# A nanobody against a DUF5615 domain-containing protein

A lone tryptophan, next to a pair of glutamates, marks this site on a DUF5615 domain-containing protein from Acidobacteriota. A largely nonpolar helix face and a short strand lie nearby. None of the nanobodies here was made or assayed; all structures and binding effects are predictions.

Target sequence: MKIRFQADADLNQRIVRAVRRGQPAIDFQTADEAQIRTLNDPEVLATAAAEARIVVTHDRTTMPVHFATFIGRQNSPGVFVLSQFLPLKLATGELIMIWEASEAEEWTNILQFLPL

Starting nanobody: EVQLQASGGGLVQAGGSLRLSCAASGRTSRGPVMAWFRQAPGKEREFVTAILWSGGTTSYTDSVKGRFTISRDNAKNTVYLEMNSLKPEDTAVYYCATLRTVRAGDAKSIERSYYWGQGTQVTVSS

Computed backbone of the complex, before any changes:
């Protein structure tokens, strides 16, 4: 199946807009659309897993530990961690390339730092 | 490949303490998270605790909070598990593991989500 994305609350909204513009077929849900801005990391992971979405976040400080804990009990579609310093064009291009080149199932229980 | 060497297990009376260690080696030996799991006889492997190498954020399963402490030494590529106030239900083989960051095909099981070390036996007598 094609990857579906969930933006974490801290993800730069320009990335979501640029990905949607660059490949309109990509299903990239915003934090506002999912109503997750007040949720903690475990709750964000649970919400995304319920909709079979890979979480995209800038959080490299707590999300990796919460992800490890989460997948000890249940499956996750995965997490992509983007550096907040990665230029918008590179972040956008990386997400589109991964979407085009892979299937959602390949990322189950994987936390991946981007770029690849 | 990653190689994880867990040690420090043993036999201890209830209320006692043990300290486990897990040394990581290899150029890809460290994912972002190092974890301890345990497996009691006849039971599934269960998550115990994890620590982030960068910054040291930790998480614990409820049954060990306040009794177990995970820590790391980045210079030695080693994590430690200090186990205090041990109970007979803590009896298990303890495994250290590092979270995978490379795709592994269909990784729908916990075994495929981590690189695993050899286990060390902890036995808590009543």
């Amino acid at each position: 199946m094609k990857i579906r994305f969930q933006a974490d609350a801290d993800l730069n909204q320009r990335i979501v807009r640029a990905v949607r513009r660059g490949q309109p077929a990509i299903d990239f849900q915003t934090a506002d659309e999912a109503q997750i801005r007040t949720l903690n990391d475990p709750e964000v992971l649970a919400t995304a897993a319920a909709e079979a979405r890979i979480v995209v976040t800038h959080d490299r400080t707590t999300m990796p530990v919460h992800f490890a804990t989460f997948i000890g009990r249940q499956n996750s579609p995965g997490v992509f961690v983007l550096s907040q310093f990665l230029p918008l064009k590179l972040a956008t291009g990386e997400l589109i390339m991964i979407w085009e080149a892979s299937e959602a199932e390949e990322w189950t229980n994987i936390l991946q730092f981007l770029p690849l | 490949e990653v190689q994880l060497q867990a040690s420090g297990g043993g036999l201890v009376q209830a209320g006692g303490s043990l300290r486990l260690s897990c040394a990581a080696s290899g150029r890809t030996s460290r994912g972002p998270v190092m974890a301890w799991f345990r497996q009691a006889p006849g039971k599934e492997r269960e998550f115990v605790t994890a620590i982030l190498w960068s910054g040291g954020t930790t998480s614990y399963t409820d049954s060990v909070k306040g009794r177990f402490t995970i820590s790391r030494d980045n210079a030695k590529n080693t994590v430690y598990l200090e186990m205090n106030s041990l109970k007979p239900e803590d009896t298990a083989v303890y495994y250290c593991a590092t979270l995978r960051t490379v795709r592994a095909g269909d990784a729908k099981s916990i075994e495929r989500s981590y690189y695993w070390g050899q286990g060390t036996q902890v036995t808590v007598s009543s």

Numbering is sequential along each chain and follows no antibody scheme. Initially, the binder's Val33, Phe37, Phe47, Leu52, Leu99 and Tyr114 covered the target helix from Pro64 to Gly72, while its CDR3 loop reached target Glu106 and Trp107. Each candidate was built from, and compared with, the parent, meaning the best design so far.

## 1. V102G+K108Q

In CDR3, Val102 grazed target Ile110, and Lys108 rested on target Thr108. The candidate ranked higher and became the parent. Gly102 formed a backbone hydrogen bond to target Gln112, while Gln108 made only light contacts. Glycine's flexibility may have let the loop approach the strand, but neither replacement was tried alone.

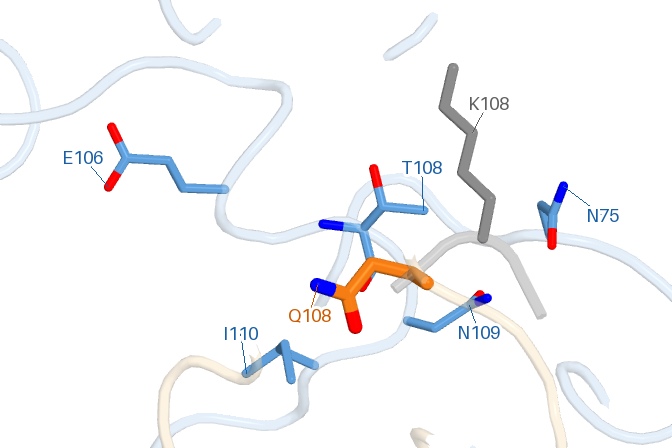
K108Q is shown with the old side chain gray, the new one orange, and target Asn75, Glu106, Thr108, Asn109 and Ile110 blue. In every panel, a dashed line is a polar contact in that particular model; the discussion ignores those that don't recur across predictions.

## 2. Q108H

The binder's Gln108 brushed target Asn75, Thr108, Asn109 and Ile110. Histidine was predicted to be tolerated, without a gain, so the parent stayed. His108 packed against target Thr108, as lysine had, suggesting that this contact mattered little.

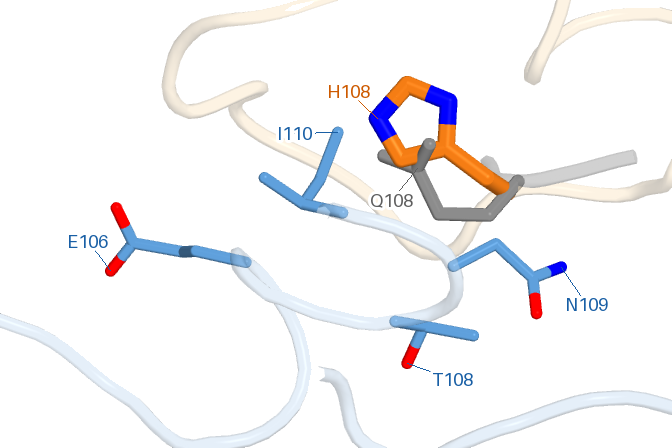
Q108H is shown beside target Glu106, Thr108, Asn109 and Ile110.

## 3. L52R

Leu52 in CDR2 lay against target Thr61, Pro64 and Val65. With arginine, predicted affinity fell sharply. No reliable binding pose emerged, but a long, charged side chain probably suited this mostly nonpolar patch poorly, since burying charge without a partner is costly.

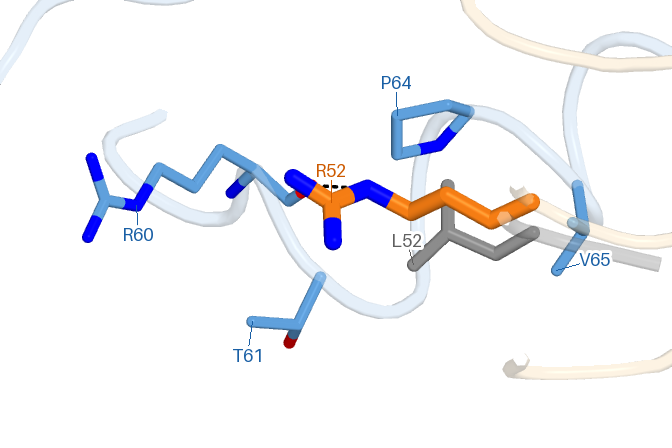
L52R appears with target Arg60, Thr61, Pro64 and Val65.

## 4. R103S

Arg103 in CDR3 formed a salt bridge with target Glu106 and leaned on Trp107. Serine was predicted to destabilize the complex. It only skimmed target Ile110, although binder Ala104 now packed against Glu106. Serine likely lacked both the charge and the reach to stand in for arginine.

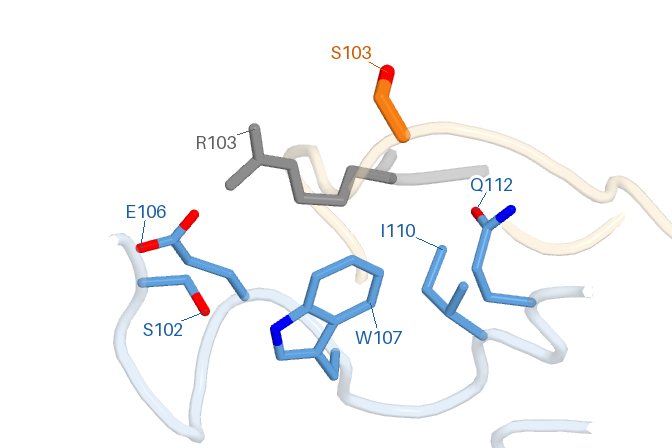
Target Ser102, Glu106, Trp107, Ile110 and Gln112 are drawn around R103S.

## 5. G102S+R103H

Binder Gly102 hydrogen-bonded to target Gln112, and Arg103 engaged target Glu106 and Trp107. This pair of replacements ranked lower, and the pose was too uncertain to assign contacts. Histidine, shorter and usually neutral, may have forfeited the salt bridge, though serine could also have contributed.

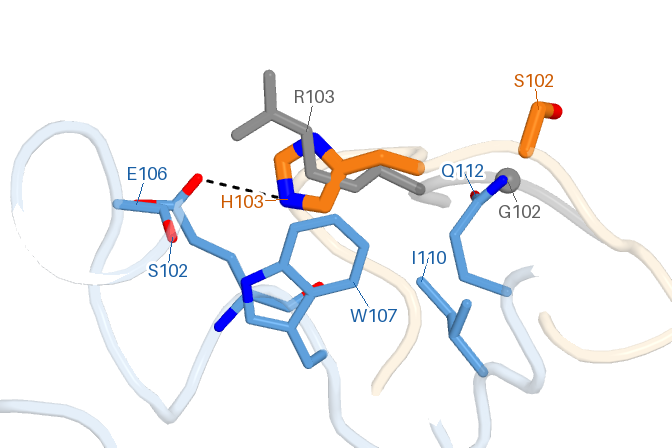
G102S+R103H is shown near target Glu106, Trp107 and Gln112.

## 6. T58N

Thr58 in CDR2 made glancing contact with target Val65. Predicted affinity was essentially unchanged, and the parent was kept. Asparagine touched Val65 just as lightly, consistent with a peripheral position.

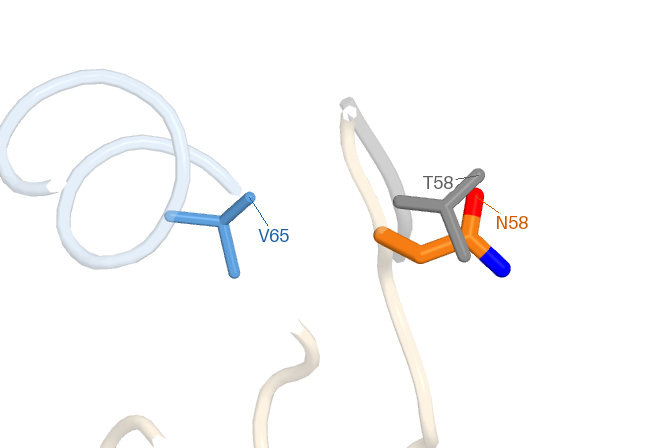
T58N appears beside target Val65.

## 7. T101K

Thr101 in CDR3 sat against Phe113 on the target strand. Predicted affinity decreased with lysine. It found no stable partner, and binder Leu99 lost its packing on target Phe67. A compact, uncharged residue probably fitted better beside the aromatic ring and helped position the loop.

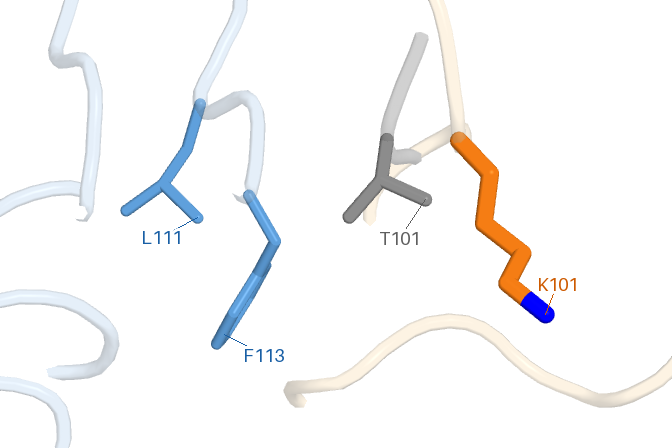
T101K is drawn with target Leu111 and Phe113.

## 8. I51M+T101W

Ile51 in CDR2 scarcely reached target Val65, whereas Thr101 packed against target Phe113. The candidate ranked far lower and could not be placed with confidence. Tryptophan may have crowded the strand, or methionine may have disturbed the nanobody's own packing.

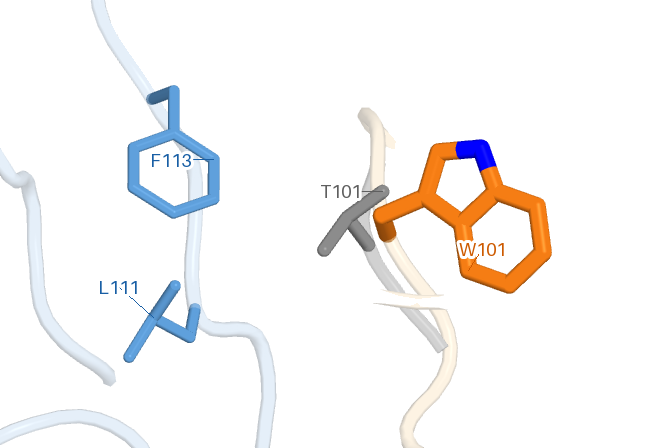
T101W is shown next to target Leu111 and Phe113.

## 9. T58W+S59Q

In CDR2, Thr58 brushed target Val65, and Ser59 hydrogen-bonded to target Thr69. Together the replacements were predicted to be damaging. Trp58 still hardly met Val65, while Gln59 packed against target Val65 and His66 and hydrogen-bonded to the latter. The new contacts perhaps failed to repay the lost Thr69 bond, although tryptophan's bulk could also have been responsible.

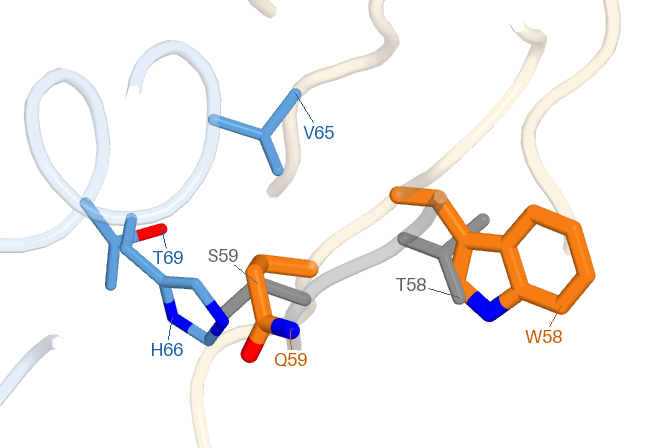
T58W+S59Q appears alongside target Val65, His66 and Thr69.

## 10. G102P

Binder Gly102 met target Gln112 through a backbone hydrogen bond. Proline was predicted to destabilize the complex severely, and no dependable pose was found. Its ring restricts the backbone and removes the amide hydrogen, either of which could have disrupted this part of CDR3.

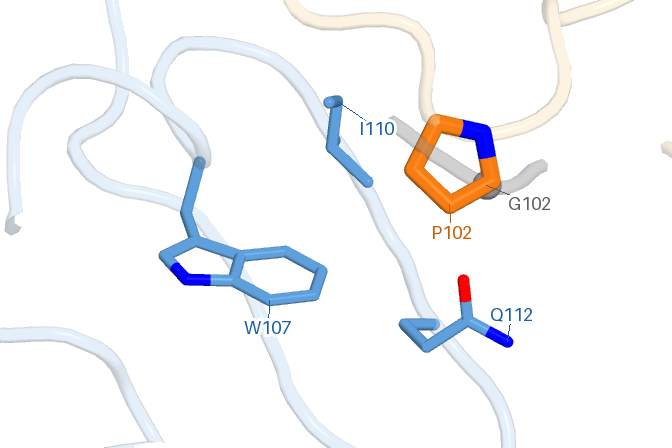
G102P is drawn with target Trp107, Ile110 and Gln112.

## 11. G102T

The same glycine, bonded to target Gln112, was next replaced by threonine. The candidate ranked about level with the parent and was not adopted. Thr102 lost the bond and grazed target Ile110, while the binder's own Ile110 gained packing on target Gln74. The bond therefore seemed dispensable, or the new contact offset its loss.

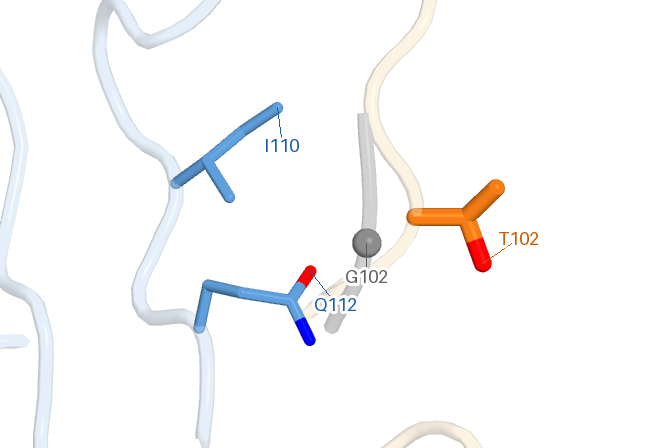
G102T is shown beside target Ile110 and Gln112.

## 12. Y114F

Tyr114 in CDR3 hydrogen-bonded to the backbone of target Ala68 and rested on Ile71. Predicted affinity rose, and phenylalanine was carried forward. Its ring packed against both residues. A hydroxyl must shed water to enter an interface, and on this nonpolar surface its hydrogen bond may not have covered that cost.

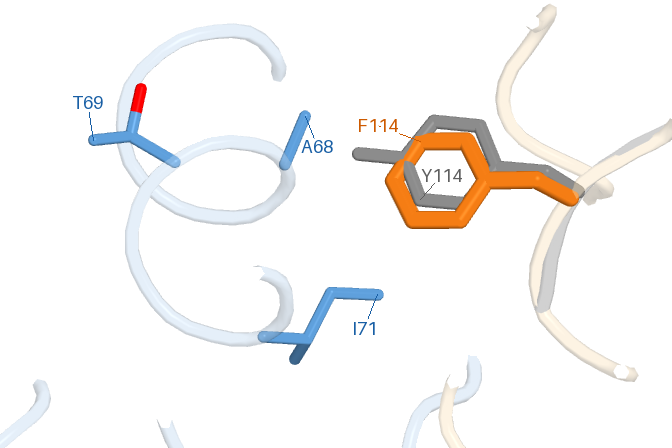
Y114F appears with target Ala68, Thr69 and Ile71.

## 13. P32F

Pro32 in CDR1 lay against target Phe113. The replacement was predicted to be tolerated but neutral, leaving the parent in place. Phe32 held no lasting target contact, and packing on target Ala68 passed from binder Val33 to Leu99. The proline contact was apparently not essential.

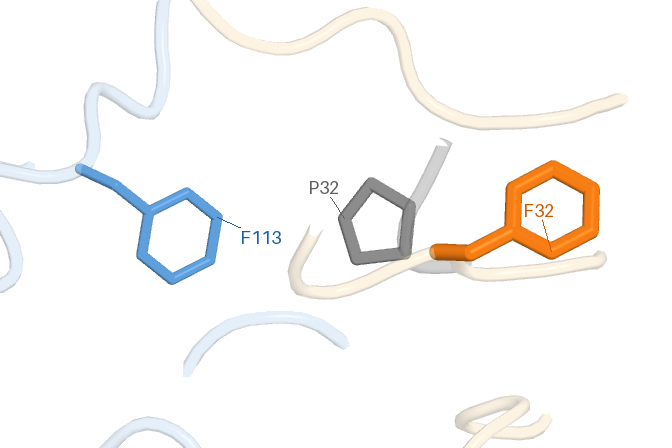
P32F is shown near target Phe113.

## 14. T101M+G105Y

In this parent's CDR3, Thr101 packed against target Leu111 and Phe113, and Gly105 lightly touched target Glu106. Predicted affinity fell. Met101 kept only Phe113, while Tyr105 settled against Glu106. The loss of Leu111 fitted a preference for a compact residue at position 101, but removing glycine could also have strained the loop.

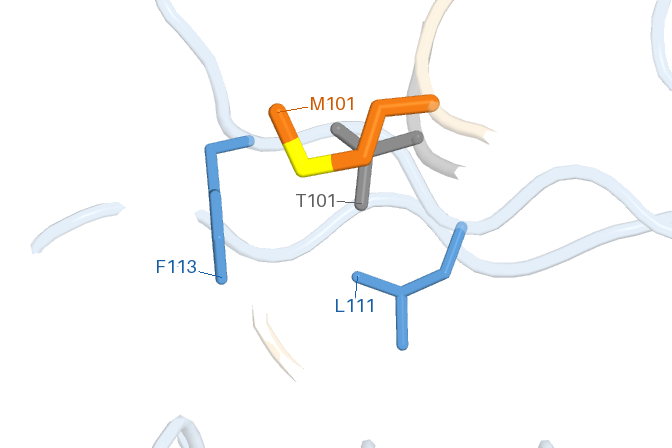
T101M is drawn beside target Leu111 and Phe113.

## 15. S113A

Ser113 in CDR3 hydrogen-bonded to the backbone of target Asn109. Alanine was predicted to stabilize the complex, and this candidate became the parent. Ala113 only skimmed target Ile71 and Asn109. Elsewhere, binder Ala104 gained a backbone-to-backbone hydrogen bond with target Glu106, and binder Ile110 stopped packing on target Gly72. Releasing the serine's bond may have let the loop settle more favorably.

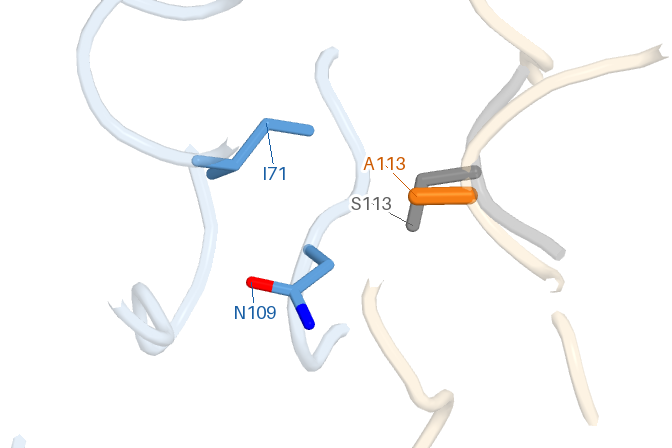
S113A appears with target Ile71 and Asn109.

## 16. A104L+D106N

In CDR3, Ala104 held that backbone bond with target Glu106, and Asp106 grazed target Glu105 and Glu106. The pair was predicted to be highly damaging. Without a trustworthy pose, contacts could not explain why. Leucine may have crowded the close backbone approach, or aspartate may have been supporting the loop's shape.

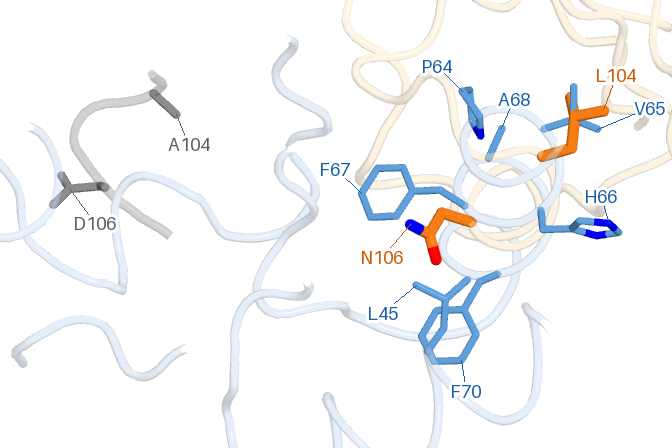
A104L+D106N is laid onto the parent's pose, with target Leu45, Pro64 through Ala68, and Phe70 drawn.

## The resulting design

Candidate 15 was the best overall, carrying V102G+K108Q+S113A+Y114F. It ranked far higher than the starting nanobody, and its interface was predicted with moderate confidence.

Final sequence: EVQLQASGGGLVQAGGSLRLSCAASGRTSRGPVMAWFRQAPGKEREFVTAILWSGGTTSYTDSVKGRFTISRDNAKNTVYLEMNSLKPEDTAVYYCATLRTGRAGDAQSIERAFYWGQGTQVTVSS

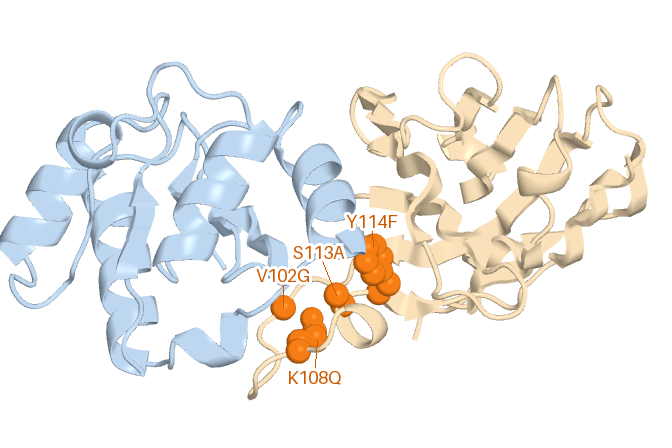
The whole complex is shown with the target pale blue, the binder pale orange, and side chains that differ from the start as orange spheres.

## What this target wants from a binder

Along the target helix, the predictions favored nonpolar side chains: binder Leu52 against Thr61 and Pro64, and Phe114 against Ala68 and Ile71. Binder Val33, Phe37, Phe47 and Leu99 completed that surface, though they were never varied. Small hydroxyl residues, binder Thr57 and Ser59, supplied hydrogen bonds to the target's Thr61 backbone and to Thr69.

In CDR3, the predictions favored Arg103 against target Glu106 and Trp107, and compact Thr101 beside target Leu111 and Phe113. Backbone hydrogen bonds from binder Gly102, Ala104, Ala107 and Gln108 further anchored the modelled loop. Alanine was preferred to serine at binder position 113, and either glycine or threonine served at 102.

The predictions argued against arginine at binder position 52, lysine at 101, proline at 102 and shortening Arg103. Larger residues at 59, 104 and 105 were also suspect, though tried only in pairs. Positions 32, 58 and 108 each accepted a replacement with little predicted effect, whereas the nonpolar cover on the helix and the arginine beside the tryptophan appeared worth preserving.